Side-chain substitutions in a minibinder for a bacterial MarR family regulator

The target, a DNA-binding transcriptional regulator of the MarR family: MDPVQEVERAMIAIRRSQSRRVLSRQADVDPNSVAVLDVIEECEQTGESCTVASVRTALSVDQPRASRLVAKAVEDGFVRREADQHDGRKALLRMTSAGRAALGQVHEVRRQRFAEAMAGWSVREQETFAKLLSRFMDGFAR

The starting binder, 79 residues long: SSEEIEKLKVKIDIIENLIDFARFMIYSARQKLKKEPPGSEKARRLRERIAELKRRLKALRAFKRDLVEEVEALEAAEQ

Computed backbone of the complex, before any changes:
Amino acid sequence: MDPVQEVERAMIAIRRSQSRRVLSRQADVDPNSVAVLDVIEECEQTGESCTVASVRTALSVDQPRASRLVAKAVEDGFVRREADQHDGRKALLRMTSAGRAALGQVHEVRRQRFAEAMAGWSVREQETFAKLLSRFMDGFAR
Amino acid sequence: SSEEIEKLKVKIDIIENLIDFARFMIYSARQKLKKEPPGSEKARRLRERIAELKRRLKALRAFKRDLVEEVEALEAAEQ
């Protein structure tokens, strides 16, 4: 009834159906590894260094849990550590080629699910939705 | 105050969705950009769109950090 409340409920429902766990399972990639890879990608996209502290903050976990998630991703070959040239006491986190490929599979699953959700929409409808969604994002930047 | 915390957590969930959407839109635009001649007008527009989405992503991540800190502070005060 209230459009604002309807949007809120829809966003929550979408999060449940597009969760990292759901997408990772469909892509056959360990969701804990994807969680770390997501954070590294976010840092890349924003020009920020990625460290274990970045993982802790982004995933809302404590430092020991963040360290274990990173260590497992490194052990599995998805992530590597590099020494920070400006602060040698901190390790920078990077994706390996295997990590980038695994994350790419998750992105492809997401693309397919979005395409199915908008099946039968006109190009104009898809463009309008993308524009309105971007405008909605700007409302939170203030 | 328990109600205030829950309202903030819902907002965090919405922001996390928007972060995921922004990352996906960047990925999608990059896939399209790979198919374009480097000097084309469409390639220029795609690069501009990607830059705009990166600014949005940065702002969304900053806002999320602020909300998470607020929740943590409120939870600590109620212990």
């Amino acid at each position: 009834m209230d459009p604002v409340q309807e949007v809120e409920r829809a966003m929550i429902a979408i999060r449940r159906s597009q969760s990292r766990r759901v997408l990772s399972r469909q892509a056959d990639v360990d969701p804990n590894s994807v969680a770390v890879l997501d954070v590294i990608e976010e840092c890349e996209q924003t020009g920020e260094s990625c460290t274990v502290a970045s993982v802790r903050t982004a995933l809302s976990v404590d430092q020991p849990r963040a360290s274990r998630l990173v260590a497992k991703a490194v052990e599995d070959g998805f992530v590597r550590r590099e020494a920070d040239q400006h602060d040698g006491r901190k390790a920078l986190l990077r994706m390996t080629s295997a990590g980038r490929a695994a994350l790419g599979q998750v992105h492809e699953v997401r693309r397919q699910r979005f395409a199915e959700a908008m099946a039968g929409w006109s190009v104009r409808e898809q463009e309008t939705f993308a524009k309105l969604l971007s405008r909605f994002m700007d409302g939170f930047a203030r | 105050s328990s109600e205030e915390i829950e309202k903030l957590k819902v907002k965090i969930d919405i922001i996390e969705n928007l972060i995921d959407f922004a990352r996906f839109m960047i990925y999608s635009a990059r896939q399209k950009l790979k198919k374009e001649p480097p000097g084309s007008e469409k390639a220029r527009r795609l690069r501009e769109r990607i830059a705009e989405l990166k600014r949005r992503l940065k702002a969304l991540r900053a806002f999320k950090r602020d909300l998470v800190e607020e929740v943590e502070a409120l939870e600590a005060a109620e212990q």

The site is largely helical. Target residues Met11, Ile14, Phe114, Leu133, Phe136, Met137 and Phe140 supply a nonpolar surface, accompanied by acidic residues (Asp38, Glu41, Glu42, Glu48, Asp138) and basic ones (Arg15, Arg110, Arg111). The binder meets it with two helices. All structures and outcomes here are model predictions, untested by experiment.

Round 1. With tyrosine in place of Lys58 and methionine in place of Phe63, both in the second helix, the binder ranks lower. Tyr58 gives up the lysine's contact with target Thr46, while Met63 still meets target Phe140. Contacts from the first helix to target Glu42 and Gln45 also disappear. Either substitution could be responsible.

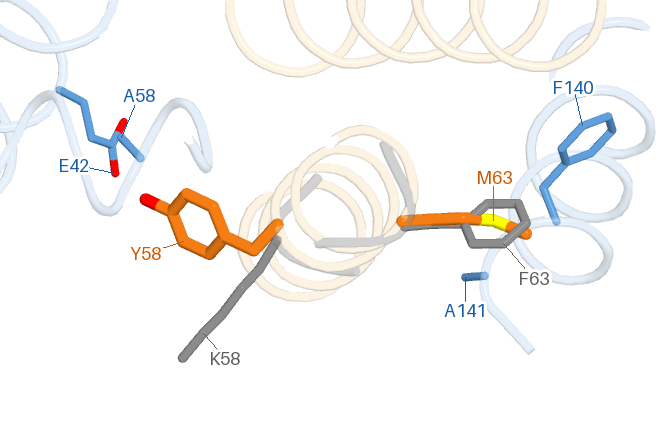
Tyr58 and Met63 with target Glu42, Ala58, Phe140 and Ala141, the old binder overlaid on the new pose; old side chains are gray, new ones orange and target residues blue. The close-ups each come from a single predicted structure, whose polar contacts are dashed; the description keeps to bonds found in a majority of the models.

Round 2. Asparagine in place of Arg30, in the first helix, ranks higher and is carried into the working design. The arginine only grazes target Gln45, and the asparagine has no stable target contact. Binder Arg23, however, now lies against Gln45 and hydrogen-bonds to it through the backbone. Removing a long side chain may let this region settle closer.

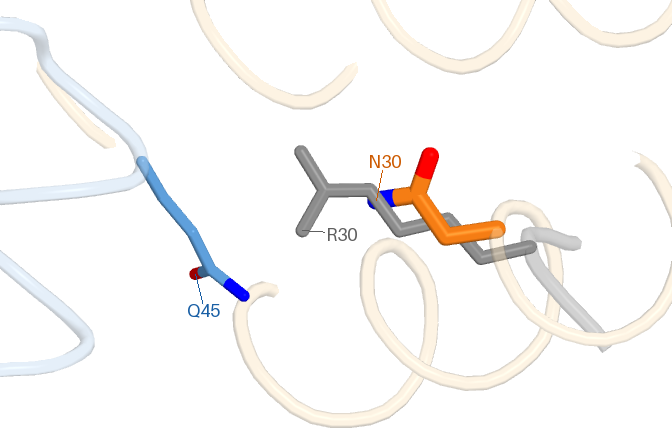
Asparagine in place of Arg30, with target Gln45.

Round 3. Leucine in place of Arg56, in the second helix, leaves the ranking about level, and arginine stays. Arg56 lies along target Ser134, Met137 and Asp138, forming a salt bridge with the last. Leucine keeps only the Met137 contact, which suggests that the salt bridge is dispensable.

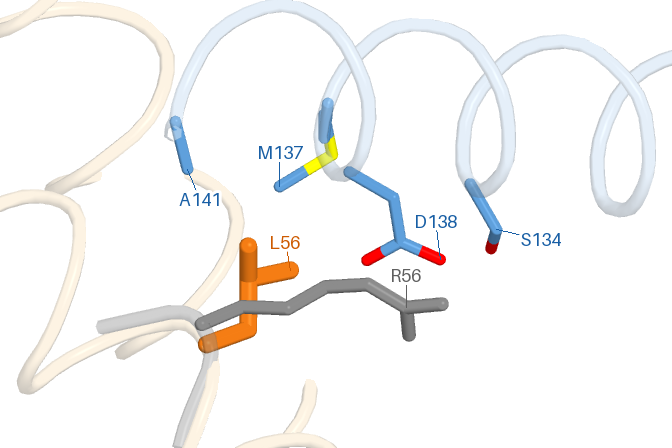
Leucine in place of Arg56, with target Ser134, Met137, Asp138 and Ala141.

Round 4. Tyrosine in place of Phe21 makes no appreciable difference and is not kept. From the first helix, phenylalanine reaches target Ile14, Phe114 and Leu133, whereas tyrosine retains only Phe114. A hydroxyl has little to offer these nonpolar partners, though the ring appears to be tolerated.

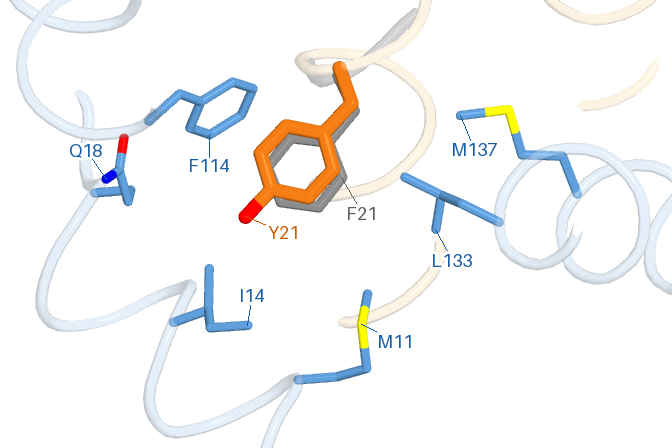
Tyrosine in place of Phe21, with target Met11, Ile14, Gln18, Phe114, Leu133 and Met137.

Round 5. A binder with asparagine in place of Ile26 and tyrosine in place of Arg56 ranks far lower. Asn26, in the first helix, trades packing against target Gln45 for a hydrogen bond to it. Tyr56 touches target Met137 and Asp138 but loses Ser134 and the salt bridge. Since leucine loses those without penalty, the ring's bulk or the change at 26 is a likelier cause.

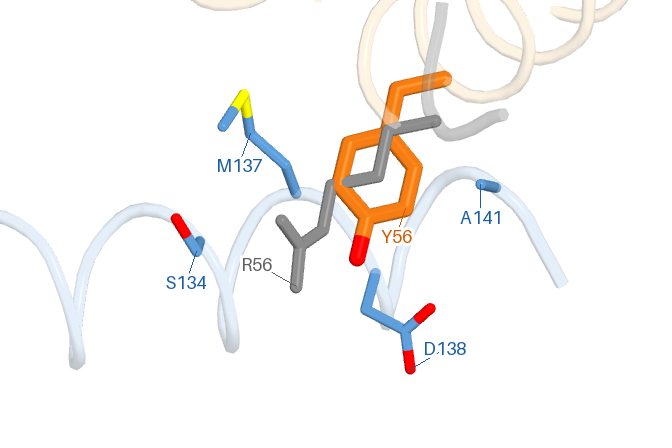
Tyrosine in place of Arg56, with target Ser134, Met137, Asp138 and Ala141.

Round 6. Glutamate in place of Lys58 lowers the ranking. The lysine only brushes target Thr46 and Glu48, and glutamate finds no lasting partner. Elsewhere, binder Leu18 loses target Met11 and binder Ile19 loses target Glu42. A positive charge may suit this acidic neighborhood, which would also fit round 1.

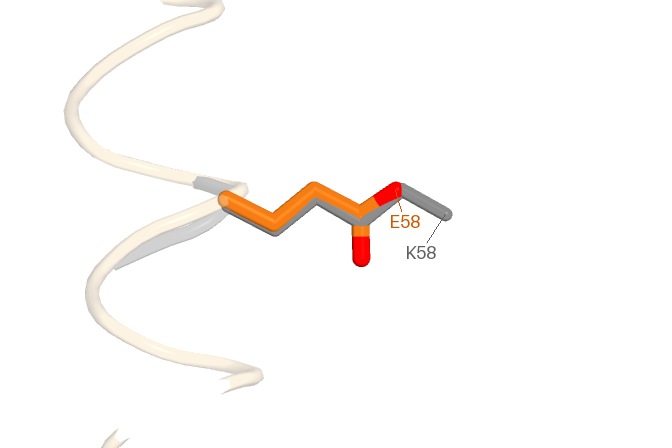
Glutamate in place of Lys58, with the old binder overlaid on the new pose and no target residue near enough to draw.

Round 7. With aspartate in place of Asn17 and phenylalanine in place of Tyr27, both in the first helix, the design ranks far lower. In the working design, Asn17 hydrogen-bonds to the backbone of target Met11 and touches Arg15, while Tyr27 rests against target His107. The variant cannot be placed reliably, so its contacts are unknown. Aspartate lacks asparagine's hydrogen-bond donor, a plausible cause, but the loss of the tyrosine hydroxyl may also matter.

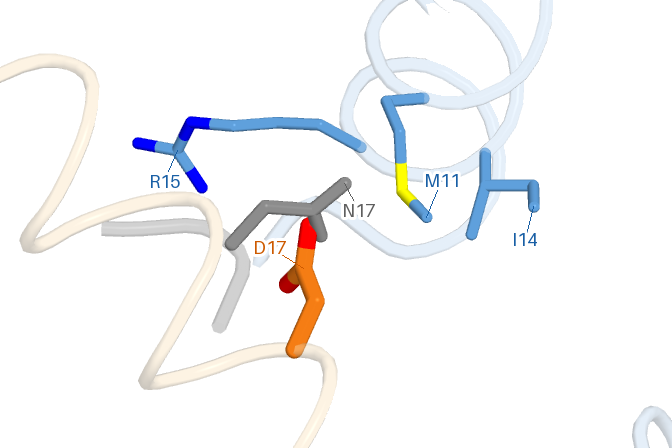
Aspartate in place of Asn17, with target Met11, Ile14 and Arg15.

Round 8. Leucine in place of Ile26, together with tyrosine in place of Arg56, ranks far lower. Leu26 scarcely reaches target Gln45, and Tyr56 again meets target Met137 and Asp138 without a salt bridge. As in round 5, binder Ile19 loses target Glu42. The shared tyrosine is the natural suspect, although both rounds also remove Ile26.

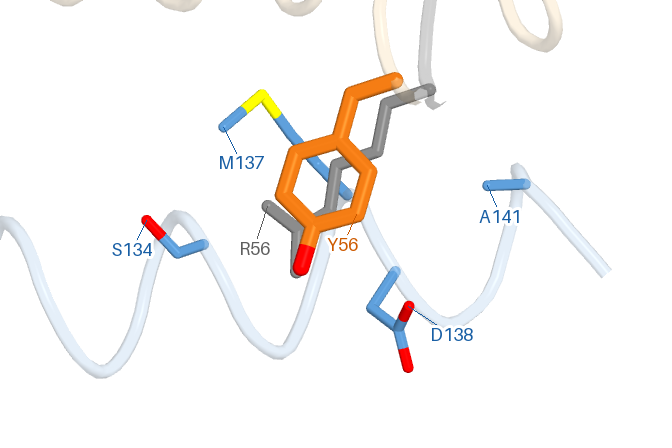
Tyrosine in place of Arg56, with target Ser134, Met137, Asp138 and Ala141.

Round 9. The ranking hardly moves with valine in place of Leu53, and leucine remains. Neither side chain at this second-helix position holds a target contact. Target Met137 gains binder Phe21 as a partner while losing Ala22 and Leu60, apparently an even exchange.

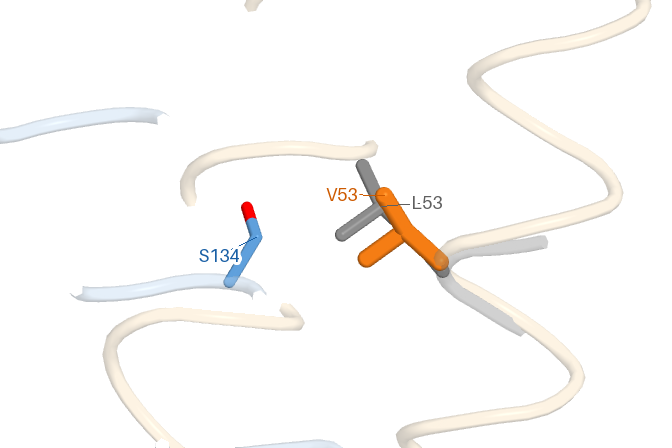
Valine in place of Leu53, with target Ser134.

Round 10. Leucine in place of Phe24, in the first helix, ranks about the same and is not adopted. It keeps the ring's contacts with target Arg110, Arg111 and Phe114 but misses His107, while binder Tyr27 gains a hydrogen bond to target Glu108. A smaller nonpolar group seems sufficient against the aromatic ring and arginine stems here.

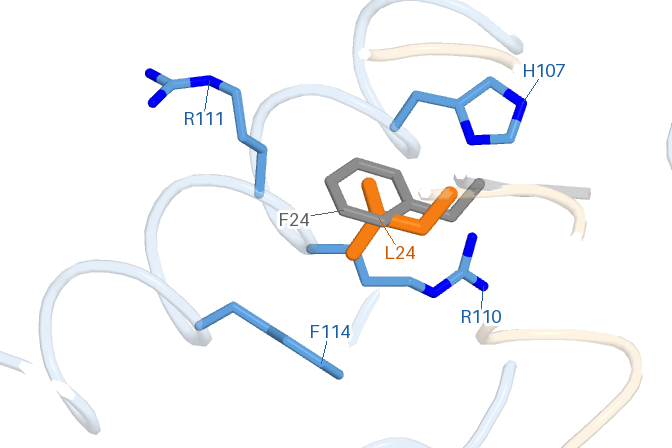
Leucine in place of Phe24, with target His107, Arg110, Arg111 and Phe114.

Round 11. With arginine in place of Lys54, in the second helix, the binder ranks lower. Lysine lies against target Gln45, whereas arginine makes only glancing contact. The charge is unchanged, so the broader guanidinium group may simply fit less well.

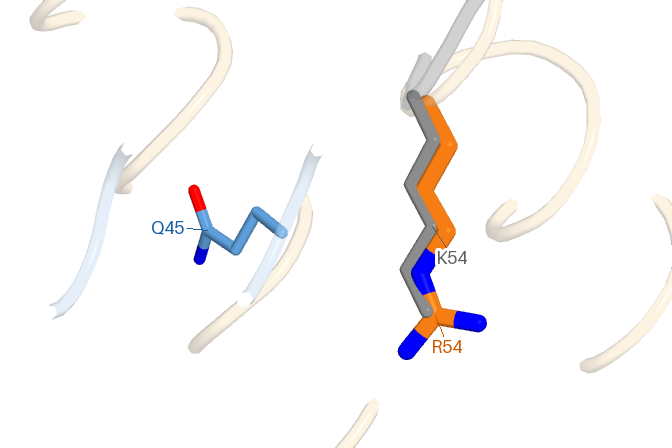
Arginine in place of Lys54, with target Gln45.

Round 12. Leucine in place of Asp13 and aspartate in place of Ser28, both in the first helix, rank higher and join the working design. Asp13 only skims target Arg15, but leucine nestles against both Ile12 and Arg15 of the target. Asp28 forms a salt bridge with target Arg111, where serine had no partner. Binder Tyr27 also gains target Gly104 and a hydrogen bond to Glu108, while binder Arg23 lets go of target Gln45. Added nonpolar contact and charge pairing could each contribute, and their shares cannot be separated.

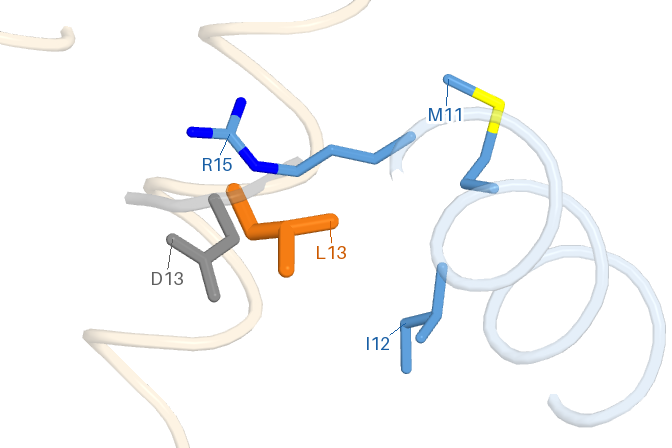
Leucine in place of Asp13, with target Met11, Ile12 and Arg15.

Round 13. Arginine in place of Glu52, combined with tryptophan in place of Arg56, ranks lower. Position 52, in the second helix, has no stable target contact either way. Trp56 keeps the arginine's three partners but replaces the salt bridge to target Asp138 with a hydrogen bond. Binder Phe21 and Met25 both lose target Leu133, perhaps because the large ring shifts the helices, though Arg52 is not ruled out.

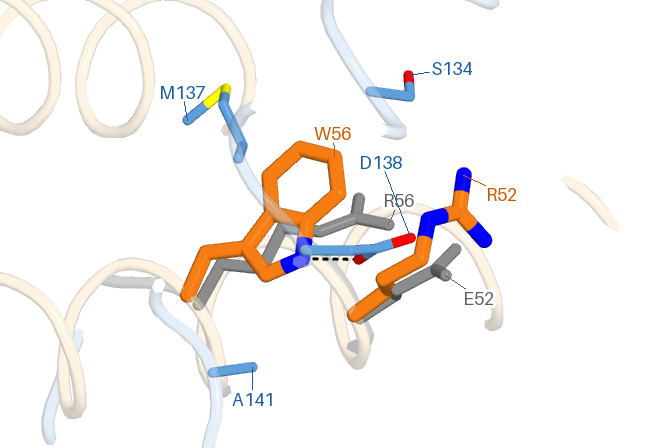
Tryptophan in place of Arg56 and arginine in place of Glu52, with target Ser134, Met137, Asp138 and Ala141.

Round 14. Arginine in place of Leu60, in the second helix, brings the ranking down. Leucine lightly touches target Met137 and Phe140. Arginine rests on Met137 and forms a salt bridge with target Asp138, but binder Leu18 loses target Met11 and Phe136, and binder Met25 loses target Leu133. A charge beside this nonpolar patch probably costs more than the salt bridge returns.

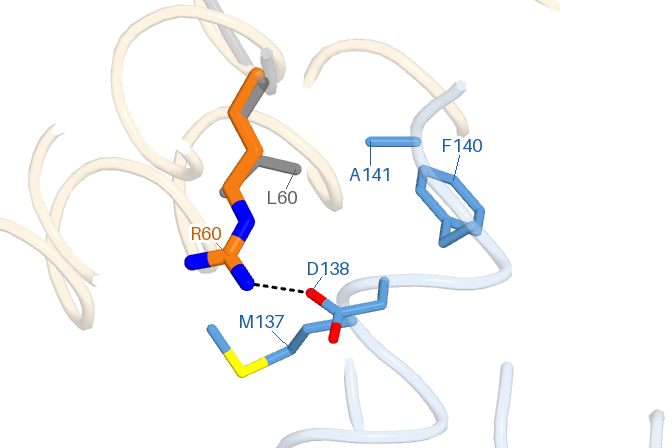
Arginine in place of Leu60, with target Met137, Asp138, Phe140 and Ala141.

Round 15. Phenylalanine in place of Leu60 leaves the ranking essentially unchanged and is not kept. The ring makes fuller contact with target Met137, Phe140 and Ala141. However, binder Arg56 loses target Ser134 and Met137, and binder Met25 loses target Leu133, so gains and losses may cancel.

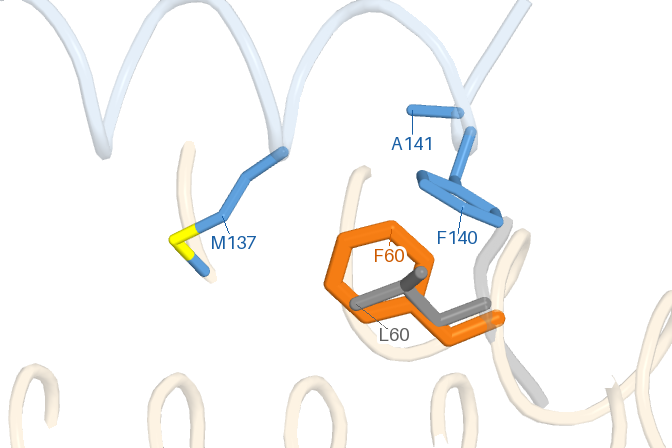
Phenylalanine in place of Leu60, with target Met137, Phe140 and Ala141.

Round 16. With glutamine in place of Phe24 and tryptophan in place of Arg56, the design ranks lower. Gln24 hydrogen-bonds to target His107 and Arg110 but gives up Arg111 and Phe114, and binder Asp28 loses its salt bridge to Arg111. Trp56 again exchanges the salt bridge with target Asp138 for a hydrogen bond. Reduced nonpolar cover at 24 and added bulk at 56 are both plausible causes.

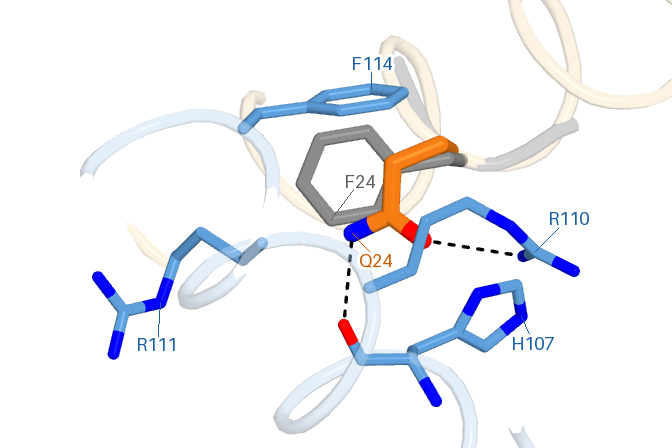
Glutamine in place of Phe24, with target His107, Arg110, Arg111 and Phe114.

Round 17. Lysine in place of Arg49, with phenylalanine in place of Leu60, ranks about level, and neither is adopted. Position 49, in the second helix, has no lasting target contact with either residue. Phe60 again covers target Met137, Phe140 and Ala141, but binder Leu13 and Met25 lose nonpolar contacts, which may offset the gain.

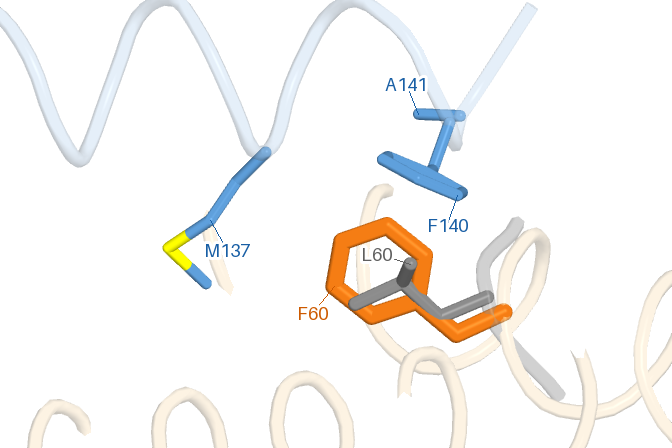
Phenylalanine in place of Leu60, with target Met137, Phe140 and Ala141.

The best design is that of round 12, carrying Leu13, Asp28 and Asn30. It ranks far higher than the starting binder, and its interface is predicted with confidence.

Its sequence: SSEEIEKLKVKILIIENLIDFARFMIYDANQKLKKEPPGSEKARRLRERIAELKRRLKALRAFKRDLVEEVEALEAAEQ

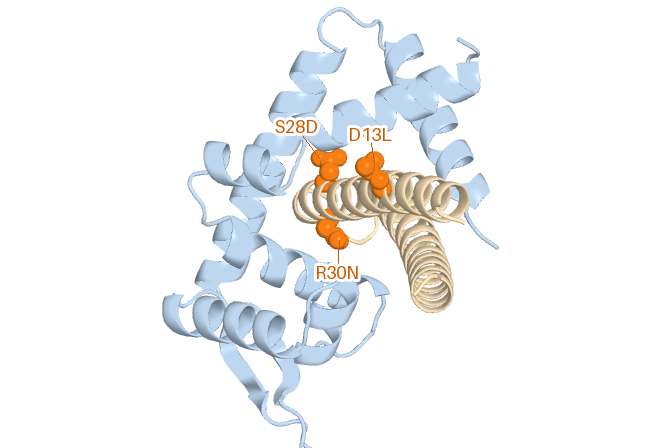
The whole final complex, with the target pale blue, the binder pale orange and side chains that differ from the start as orange spheres.

For this target, the predictions favor a nonpolar binder face with matched charges around it. Binder Ile14, Ile15, Leu18, Phe21, Met25 and Phe63 cover the target's methionine- and phenylalanine-rich surface. Position 24 accepts phenylalanine or leucine against target Phe114, and position 60 accepts either beside target Met137. Leu13 against target Ile12 and Asp28 opposite target Arg111 are favored as a pair, and asparagine is preferred to arginine at 30.

The modelled polar anchors include binder Asn17 on the backbone of target Met11 and binder Tyr27 on target Glu108. Binder Glu16 pairs with target Arg15, and binder Arg23 and Arg61 engage the acidic stretch from target Asp38 to Glu48, although these three positions are never varied. Lysine is preferred at 54 and 58, while 56 takes arginine or leucine.

The predictions argue against glutamate at 58, arginine at 54 or 60, and changing Asn17 and Tyr27 together to aspartate and phenylalanine. Aromatic residues at 56 also look unfavorable, though they appear only alongside other substitutions. A new hydrogen bond or salt bridge is not by itself a predicted gain, particularly when nonpolar contacts are lost in making it.